The target is a 2'-5' RNA ligase from the FCB group of bacteria, or possibly one domain of it.

Target sequence: MLRTRGFSSPLLRSGGKPHLTLAIWEDLDPDLILDDLRDFAKTHRAFPVTFSTVATFGRESGTVFLGPVFTPSLLIVHEQLYRIFGAVKDLSAGLYRPGSWVPHCSLTIGLPPESMPDAILACLELVELPIRGWISEIGLLTFEEDSVHSVRSYRLEEAED

Starting binder: MEKPKPYDDYDYLLKTGRKFVVSNPNLDLNFPGFNAPSSDLAYIELVLRILVKVAKKAGIKVDLYKILREYYGDNPEEEILKVFEKVDKDQ

Predicted starting complex, target first:
């Protein structure tokens, strides 16, 4: 929640890329998983994604987001990622586990509750649905103190017809 | 109970001083109605325009150059600067 006489958006801290978070871990050395993540990317194909809704996690969340169609490809890639990494290293990502995960691409983060009706209206005015695209990479970020760093991104294999 | 939000907790992650590893795909999206050279630039423009519209309802003009400096530094890439300038002109 940012207050500087005006508003600001922490979504820009990671470079302003639209993203869909698959998992969050605590106290993990990313170097321990890079080879496995690379191998994961080599065994999964790029797939299309369609965002068909504008939604929120409630007024107190401060979040308005694009909600995707829940295709089998999206749900399977998430479940398989967790099978590889989740059993040993899942310390604080309960909401990102299969069965609890609500995939989303955020448009706002941390807005005060009194601003949320206006934020929803702004999103509806500015966003033309559906928004179509591709998930072609899997990326790894670290959060350290007051910064976000991209560690590595791996391209998925080319899509089938 | 400290009030961590269930999703999109970047502020929580940064404030606690804990280090996290986040795995997420980079999305390559087509944003209808946005005339931008890339998915990333269209997304930046959309996020900024939402912020500006919300702020306008509260009677606030957003200091976009302060935001630009905060997140992209004193020498931002030209295409990012152009997006901020475009949104600022419409403010």
């Amino acid at each position: 929640m940012l207050r500087t006489r005006g508003f600001s958006s922490p979504l820009l801290r990671s470079g302003g890329k639209p993203h869909l978070t698959l998992a969050i871990w605590e106290d993990l050395d990313p170097d321990l998983i890079l080879d496995d993540l690379r191998d994961f990317a080599k065994t999964h194909r790029a797939f299309p994604v369609t965002f068909s809704t504008v939604a929120t996690f409630g007024r107190e969340s401060g979040t308005v987001f694009l909600g995707p169609v829940f295709t089998p490809s999206l749900l399977i890639v998430h479940e398989q990622l967790y099978r590889i990494f989740g059993a040993v290293k899942d310390l604080s990502a309960g909401l990102y586990r299969p069965g609890s995960w609500v995939p989303h691409c955020s448009l706002t983060i941390g807005l005060p509750p009194e601003s949320m009706p206006d934020a929803i209206l702004a999103c509806l005015e500015l966003v033309e649905l559906p928004i179509r695209g591709w998930i072609s990479e899997i990326g790894l970020l670290t959060f350290e103190e007051d910064s976000v760093h991209s560690v590595r991104s791996y391209r998925l294999e080319e899509a089938e017809d | 109970m400290e009030k961590p939000k269930p999703y999109d907790d970047y502020d929580y992650l940064l404030k606690t001083g804990r280090k996290f590893v986040v795995s997420n795909p980079n999305l390559d999206l087509n944003f209808p109605g946005f005339n931008a050279p890339s998915s990333d630039l269209a997304y930046i423009e959309l996020v900024l325009r939402i912020l500006v519209k919300v702020a306008k309802k509260a009677g606030i003009k957003v200091d976009l150059y302060k935001i630009l400096r905060e997140y992209y530094g004193d020498n931002p890439e030209e295409e990012i600067l152009k997006v901020f300038e475009k949104v600022d002109k419409d403010q």

All structures and binding outcomes here are computed predictions, not measurements.

## Trial 1: K5T+Y7M+K19L

The binder's K5 grazes the target's E60, Y7 lies against the target's F57, L95, Y96 and H104, and K19 makes a backbone hydrogen bond with the target's D27.

The variant shows essentially unchanged predicted binding, so the start remains the best design so far. All three positions lose most of their contacts, which suggests these loop interactions are dispensable.

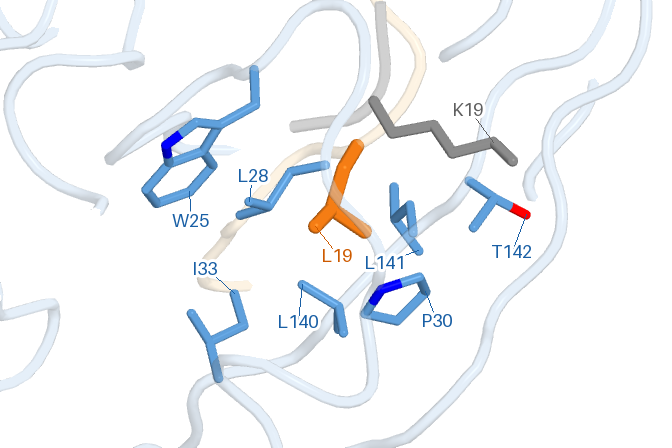
K19L near the target's W25, L141 and T142, with the old binder overlaid on the new pose (old side chain gray, new one orange, target residues blue). Throughout, dashed lines are the polar contacts of just the one model drawn; the text follows the consensus of the predictions, so the two can differ.

## Trial 2: F20P+L27S+Y43W+Y71W

In the binder's strand, F20 pairs with the backbone of the target's F143, and L27 nestles among the target's P18, L20, F51 and I135. On its helices, Y43 hydrogen-bonds to the backbone of the target's S106, and Y71 covers the target's S9, L12 and R13.

Introducing these mutations lowers predicted affinity, and they are dropped. P20 lacks the backbone NH used in strand pairing, S27 loses steady contact, and W43 gives up the hydrogen bond. Any of these could contribute.

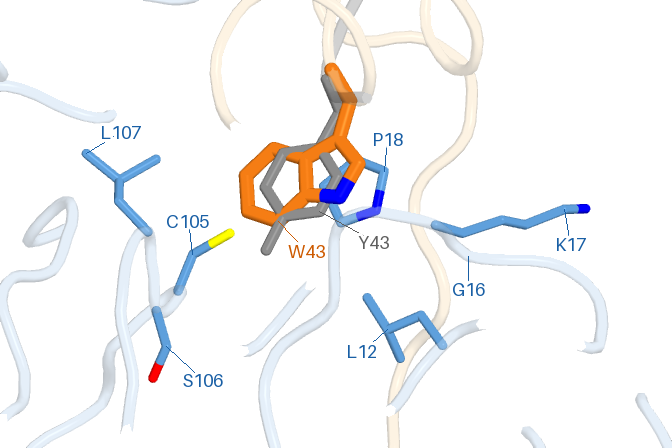
Y43W beside the target's K17, P18, S106 and L107.

## Trial 3: N26Q+L27I+Y43V+I50R

Binder positions 27 and 43 change again, along with N26, which hydrogen-bonds to the target's E137, and I50, which sits against the target's L107, C123 and L126.

The predicted verdict is severe impairment, with no reliable bound structure, and the set is discarded. Putting a charge on I50's greasy patch and removing Y43's ring are plausible causes, though neither is tested alone.

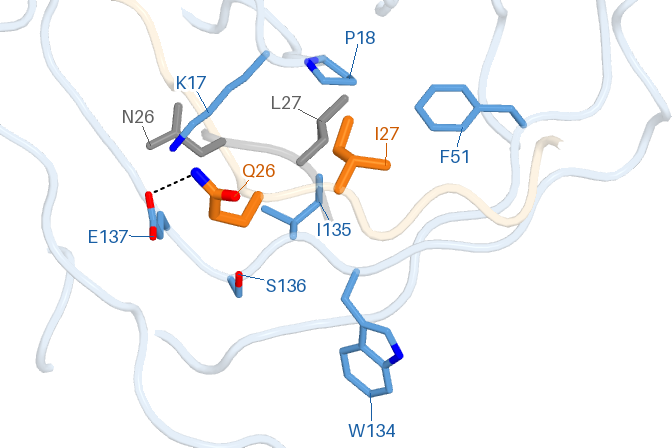
L27I and N26Q near the target's P18, F51, I135 and E137.

## Trial 4: L27R+K66V+I67V

The binder's L27 fills its hydrophobic site, K66 has no lasting target contact, and I67 brushes the target's L12.

Predicted association seems to hold, and the start stays in place. R27 leaves the leucine's contacts for a salt bridge with the target's E137 and a backbone bond with W134. These may compensate, so leucine is apparently not the only option.

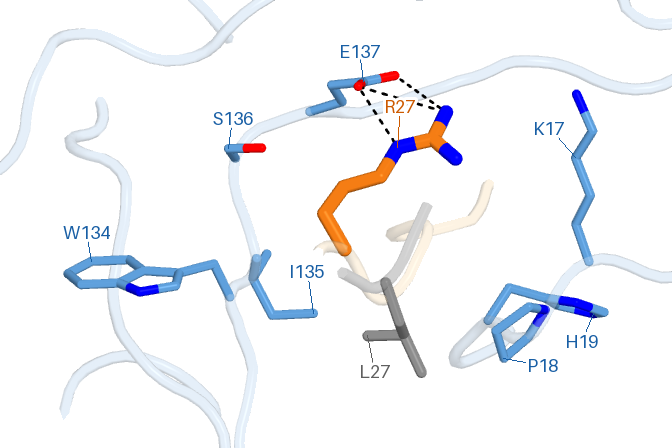
L27R with the target's P18, W134 and E137.

## Trial 5: F31Y+K53R+F84I

The binder's F31 rests on the target's I131, K53 forms a salt bridge with the target's E125, and F84 just reaches the target's L12.

This variant shows similar predicted binding and is not kept. The pose shifts, with Y31 hydrogen-bonding to the backbone of the target's L126. R53 preserves the salt bridge, as expected when one long cation replaces another.

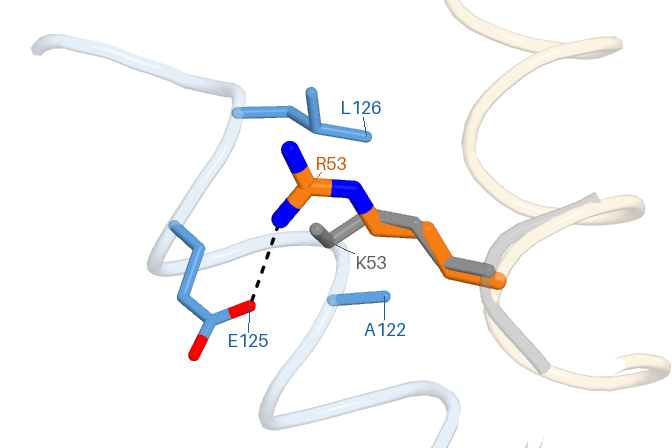
K53R beside the target's A122, E125 and L126.

## Trial 6: L14R+R18Y+S23L

The binder's L14 touches the target's R13 and F143, and R18 pairs with the charge of the target's E26. S23 bonds through its backbone to the target's L22 and A23, and lies against W25.

Introducing the three keeps predicted affinity level, so none is adopted. L23 reaches further, to the target's hydrophobic L37, L81 and I138. Any benefit may be offset by R14's lost packing and the salt bridge missing from Y18.

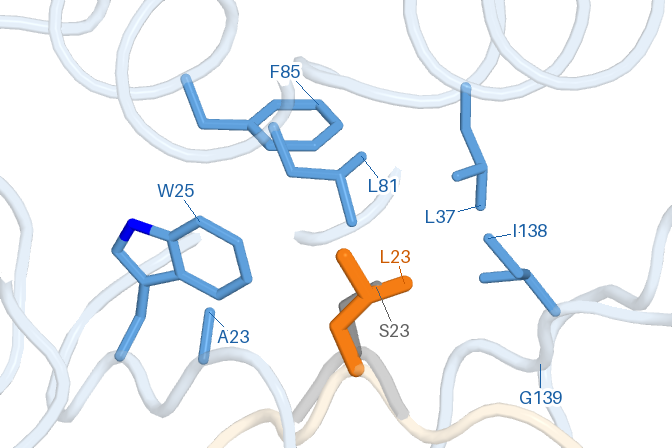
S23L among the target's W25, L37, L81 and I138.

## Trial 7: D8Y+S23G+D28Q+I60L

Besides the strand's S23, this changes the binder's D8, hydrogen-bonded to the target's S106; D28, paired with the backbone of the target's W134; and I60, resting on the target's F7.

The predicted verdict is no real change, and the start stands. Q28 keeps its backbone bond, while Y8 and G23 make only light contact. The contacts don't explain why those losses cost so little.

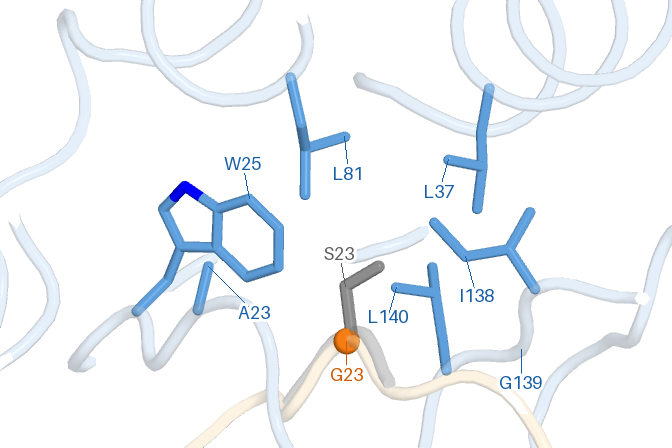
S23G near the target's A23, W25 and G139.

## Trial 8: D11Y+K19N+S23F+V47L

The binder's D11 skims the target's P10, K19 and S23 make backbone bonds to the target, and V47 touches the target's L11.

Association again seems to hold in the prediction, and nothing carries forward. L47 adds the target's P10 and L107, but F23 loses its backbone bonds and packs only against the target's L22. A rigid ring may be a poor shape for the space leucine reached.

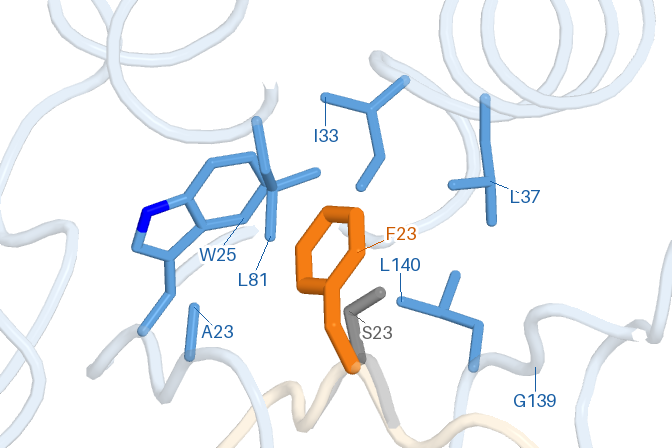
S23F near the target's A23, W25, L37 and L81.

## Trial 9: Y10Q+L46W+R49T+Y72L

The binder's Y10 contacts the target's H19, I109 and F143, while L46 meets the target's L107, L126 and V127. R49 lies on the target's L126, and Y72 on its G15.

The variant shows much poorer predicted binding and is set aside. The pose shifts, Q10 loses steady contact, and W46 trades the target's L126 and V127 for I131. Losing one ring while forcing a bulky one in elsewhere may unseat the binder.

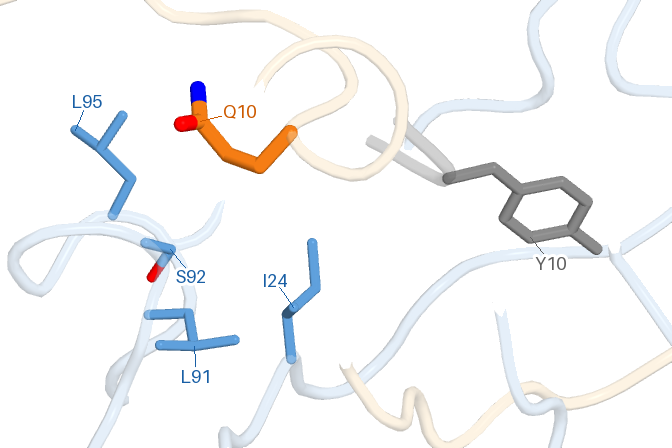
Y10Q near the target's I24, L91 and L95, with the old binder overlaid on the new pose.

## Trial 10: F20Y+P32H+V47T+I50S

The binder's F20 lies on the target's E26 and pairs with F143, and P32 touches the target's E128. V47 and I50 face the hydrophobic surface around the target's L11 and L107.

Introducing this set lowers predicted affinity, so it is dropped. Y20 loses the backbone pairing, H32 has no steady partner, and S50 makes only glancing contact. Both polar replacements of I50 come with predicted losses, suggesting it needs nonpolar bulk.

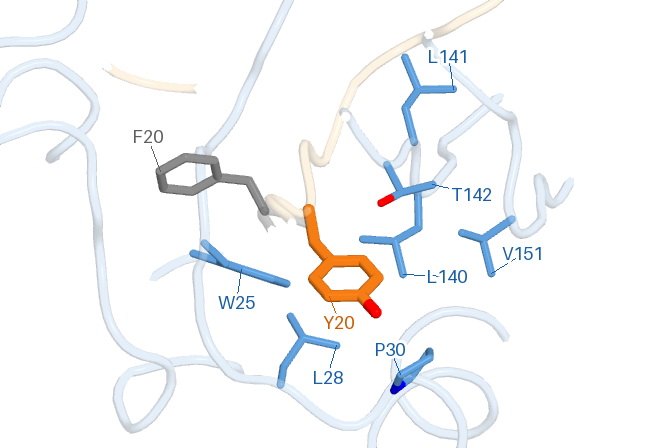
F20Y near the target's W25, L140 and L141.

## Trial 11: D8L+R49W+Y71Q

The binder's D8 bonds to the target's S106, R49 leans on the target's L126, and Y71 spans the target's S9, L12 and R13.

The predicted verdict is little change, leaving the start ahead by default. L8 loses the hydrogen bond, W49 keeps its packing, and Q71 bonds to the backbone of the target's L12. Position 71 apparently does not need a ring.

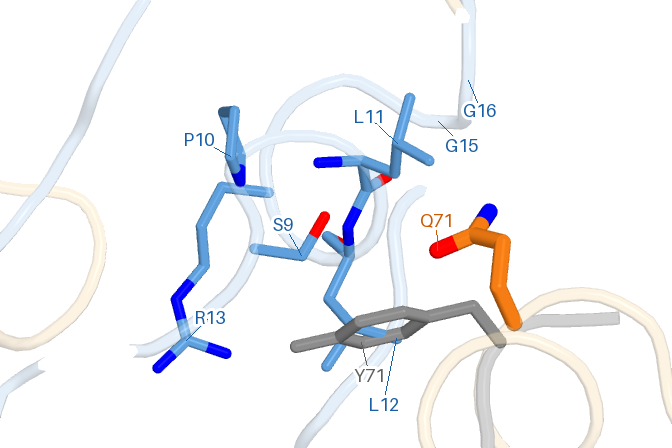
Y71Q beside the target's L12 and R13.

## Trial 12: F20Y+V21Q+L51D

Next to the binder's F20, V21 pairs with the backbone of the target's W25 and packs against L28, P30 and L140. The binder's L51 touches the target's F7 and S8.

Predicted association deteriorates sharply, with no trustworthy pose, and the variant is discarded. Q21 and D51 put polar groups against mostly nonpolar partners, which probably hurts, and F20Y may add to the damage.

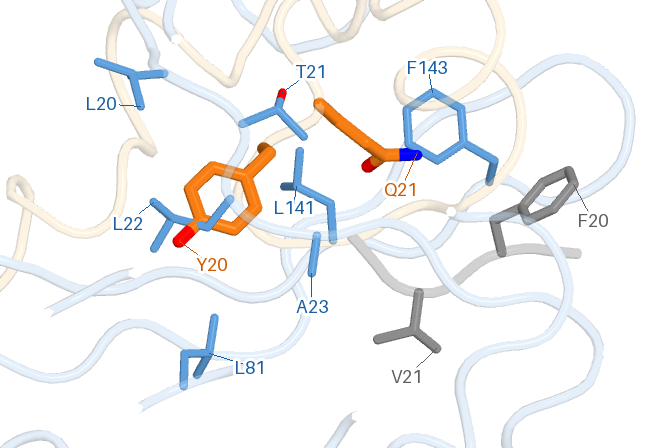
F20Y and V21Q near the target's L22, L141 and F143, with the variant overlaid on the earlier design's pose.

## Trial 13: D8N+L27M+R49Y

The binder's D8 hydrogen-bonds to the target's S106, L27 occupies the site by the target's P18 and F51, and R49 meets the target's L126.

The variant shows about the same predicted binding and is not kept. N8 bonds to the backbone of the target's S61 instead, and Y49 retains its contact. M27 loses a backbone bond but reproduces leucine's packing, as suits a flexible hydrophobe of similar size.

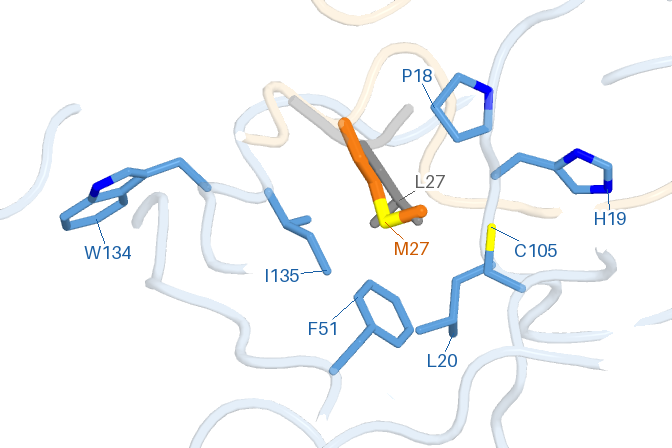
L27M among the target's P18, L20, F51 and I135.

## Trial 14: R18I+D28Y+D40K+F84A

The binder's R18 pairs with the target's E26, D28 with the backbone of the target's W134, and D40 lies beside the target's K17. F84 grazes the target's L12.

Introducing these lowers predicted affinity, and they are dropped. The pose shifts, I18 moves to the target's W25, and Y28 loses its backbone bond. K40 may be repelled by the target's K17, and A84 could loosen the binder's own fold.

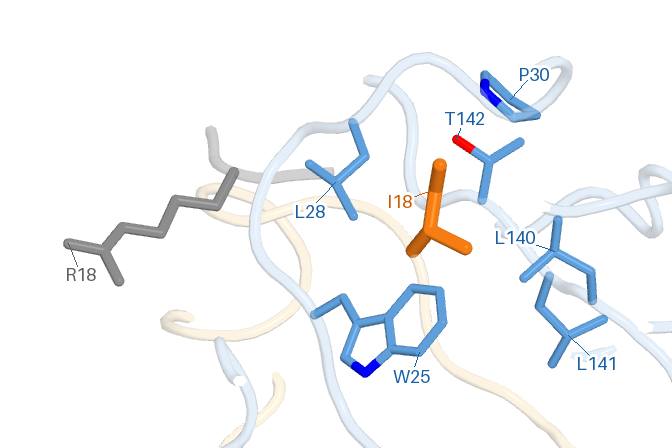
R18I near the target's W25, L28 and L140, with the old binder overlaid on the new pose.

## Trial 15: K5M+L13M+R18P

The binder's K5 is at the edge of the target's E60, L13 lies against the target's I24 and F143, and R18 forms its salt bridge.

The predicted verdict is no real change, so the start remains the best design so far. M5 finds the target's A93, and M13 keeps leucine's partners. P18, like Y18 before it, gives up the salt bridge without an overall cost, suggesting that bridge matters little.

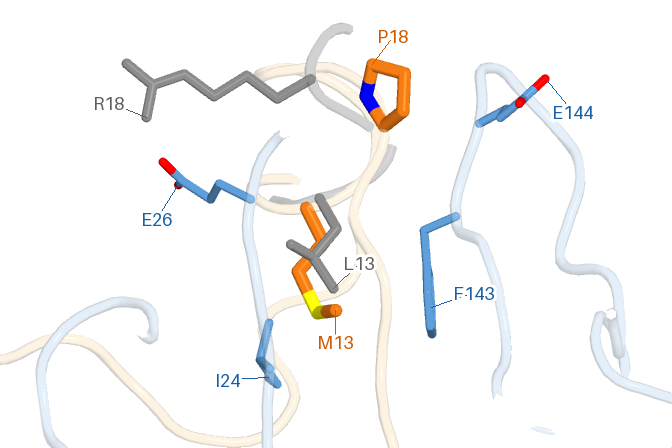
R18P and L13M with the target's I24, E26 and F143.

## Trial 16: S23M+P25L+Y72F

The binder's S23 pairs with the target's L22 and A23, and P25 touches the target's L20, L22 and I135. Y72 rests on the target's G15.

Predicted association improves, and this becomes the best design so far. M23 keeps its backbone bonds and extends to the target's L37, L81, F85, I138 and L140. L25 supplies the NH that proline lacks and bonds to the backbone of the target's L20, while the binder's N26 gains a backbone bond with the target's E137. F72 adds the target's L12.

Fuller strand pairing and deeper packing probably work together, though no mutation can be credited alone.

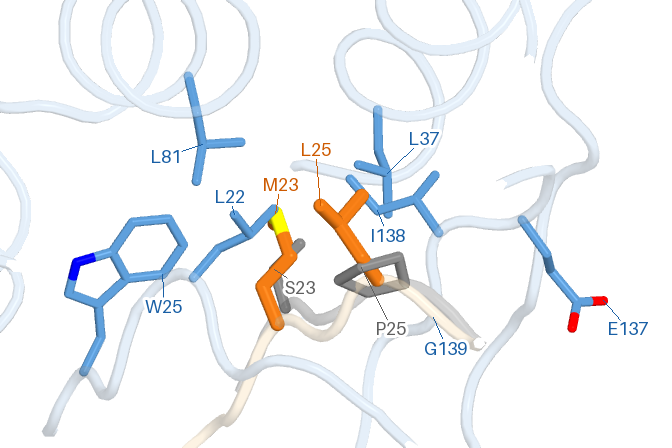
S23M and P25L with the target's L22, W25, L37, L81 and I138.

## Trial 17: V54A+A55G+I60V+Y71D

In the design carrying S23M+P25L+Y72F, V54 touches the target's A119, A55 and I60 touch the target's F7, and Y71 covers the target's S9, L12 and R13.

The variant shows better predicted binding, and all four mutations are kept. A54 and V60 retain their partners, while G55 nearly loses contact. D71 bonds to the backbone of the target's L12 and forms a salt bridge with R13. Q71 made that backbone bond in a variant with no predicted gain, so the charge may matter, although the smaller side chains could also help.

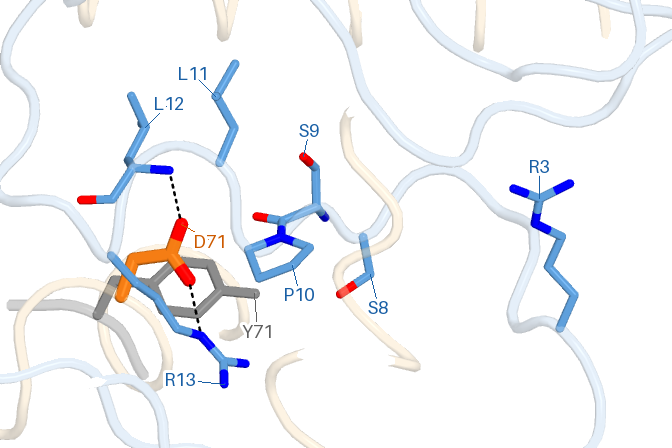
Y71D beside the target's P10, L12 and R13.

## What this target wants

The best design overall carries S23M+P25L+V54A+A55G+I60V+Y71D+Y72F. It is predicted to bind far better than the start, with a confidently modelled interface.

Final binder: MEKPKPYDDYDYLLKTGRKFVVMNLNLDLNFPGFNAPSSDLAYIELVLRILVKAGKKAGVKVDLYKILREDFGDNPEEEILKVFEKVDKDQ

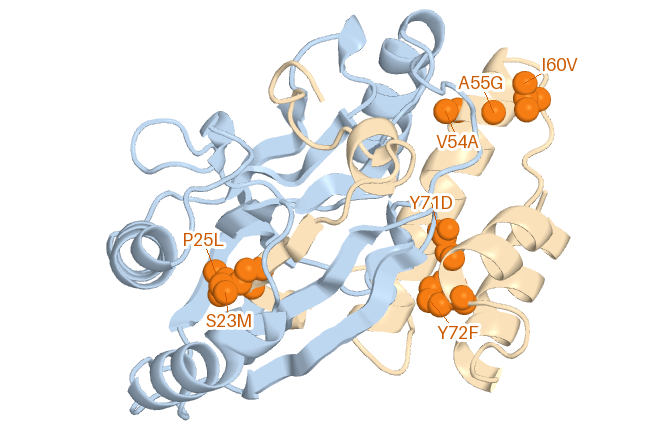
The final complex, with the target pale blue, the binder pale orange and side chains that differ from the start as orange spheres.

The predictions favor a binder strand, positions 20 to 30, that pairs extensively with the target's backbone. Its side chains are best kept hydrophobic at F20, V21 and L29, with flexible methionine at 23 reaching toward the target's L37, L81 and F85, and leucine rather than proline at 25. Leucine or methionine fills the site at 27, though arginine is tolerated through different contacts.

Outside the strand, they favor keeping the binder's Y10 and Y43, and nonpolar L46, V47 and I50 against the target's L107. An acid at 71 complements the target's R13, with phenylalanine at 72 against its L12. Binder positions 5, 8 and 19 appear forgiving.

The things to avoid, all inferred from combined mutations, are replacing the binder's F20 or Y43, putting polar groups at 21, 50 or 51, crowding position 46, and placing a positive charge at 40 beside the target's K17.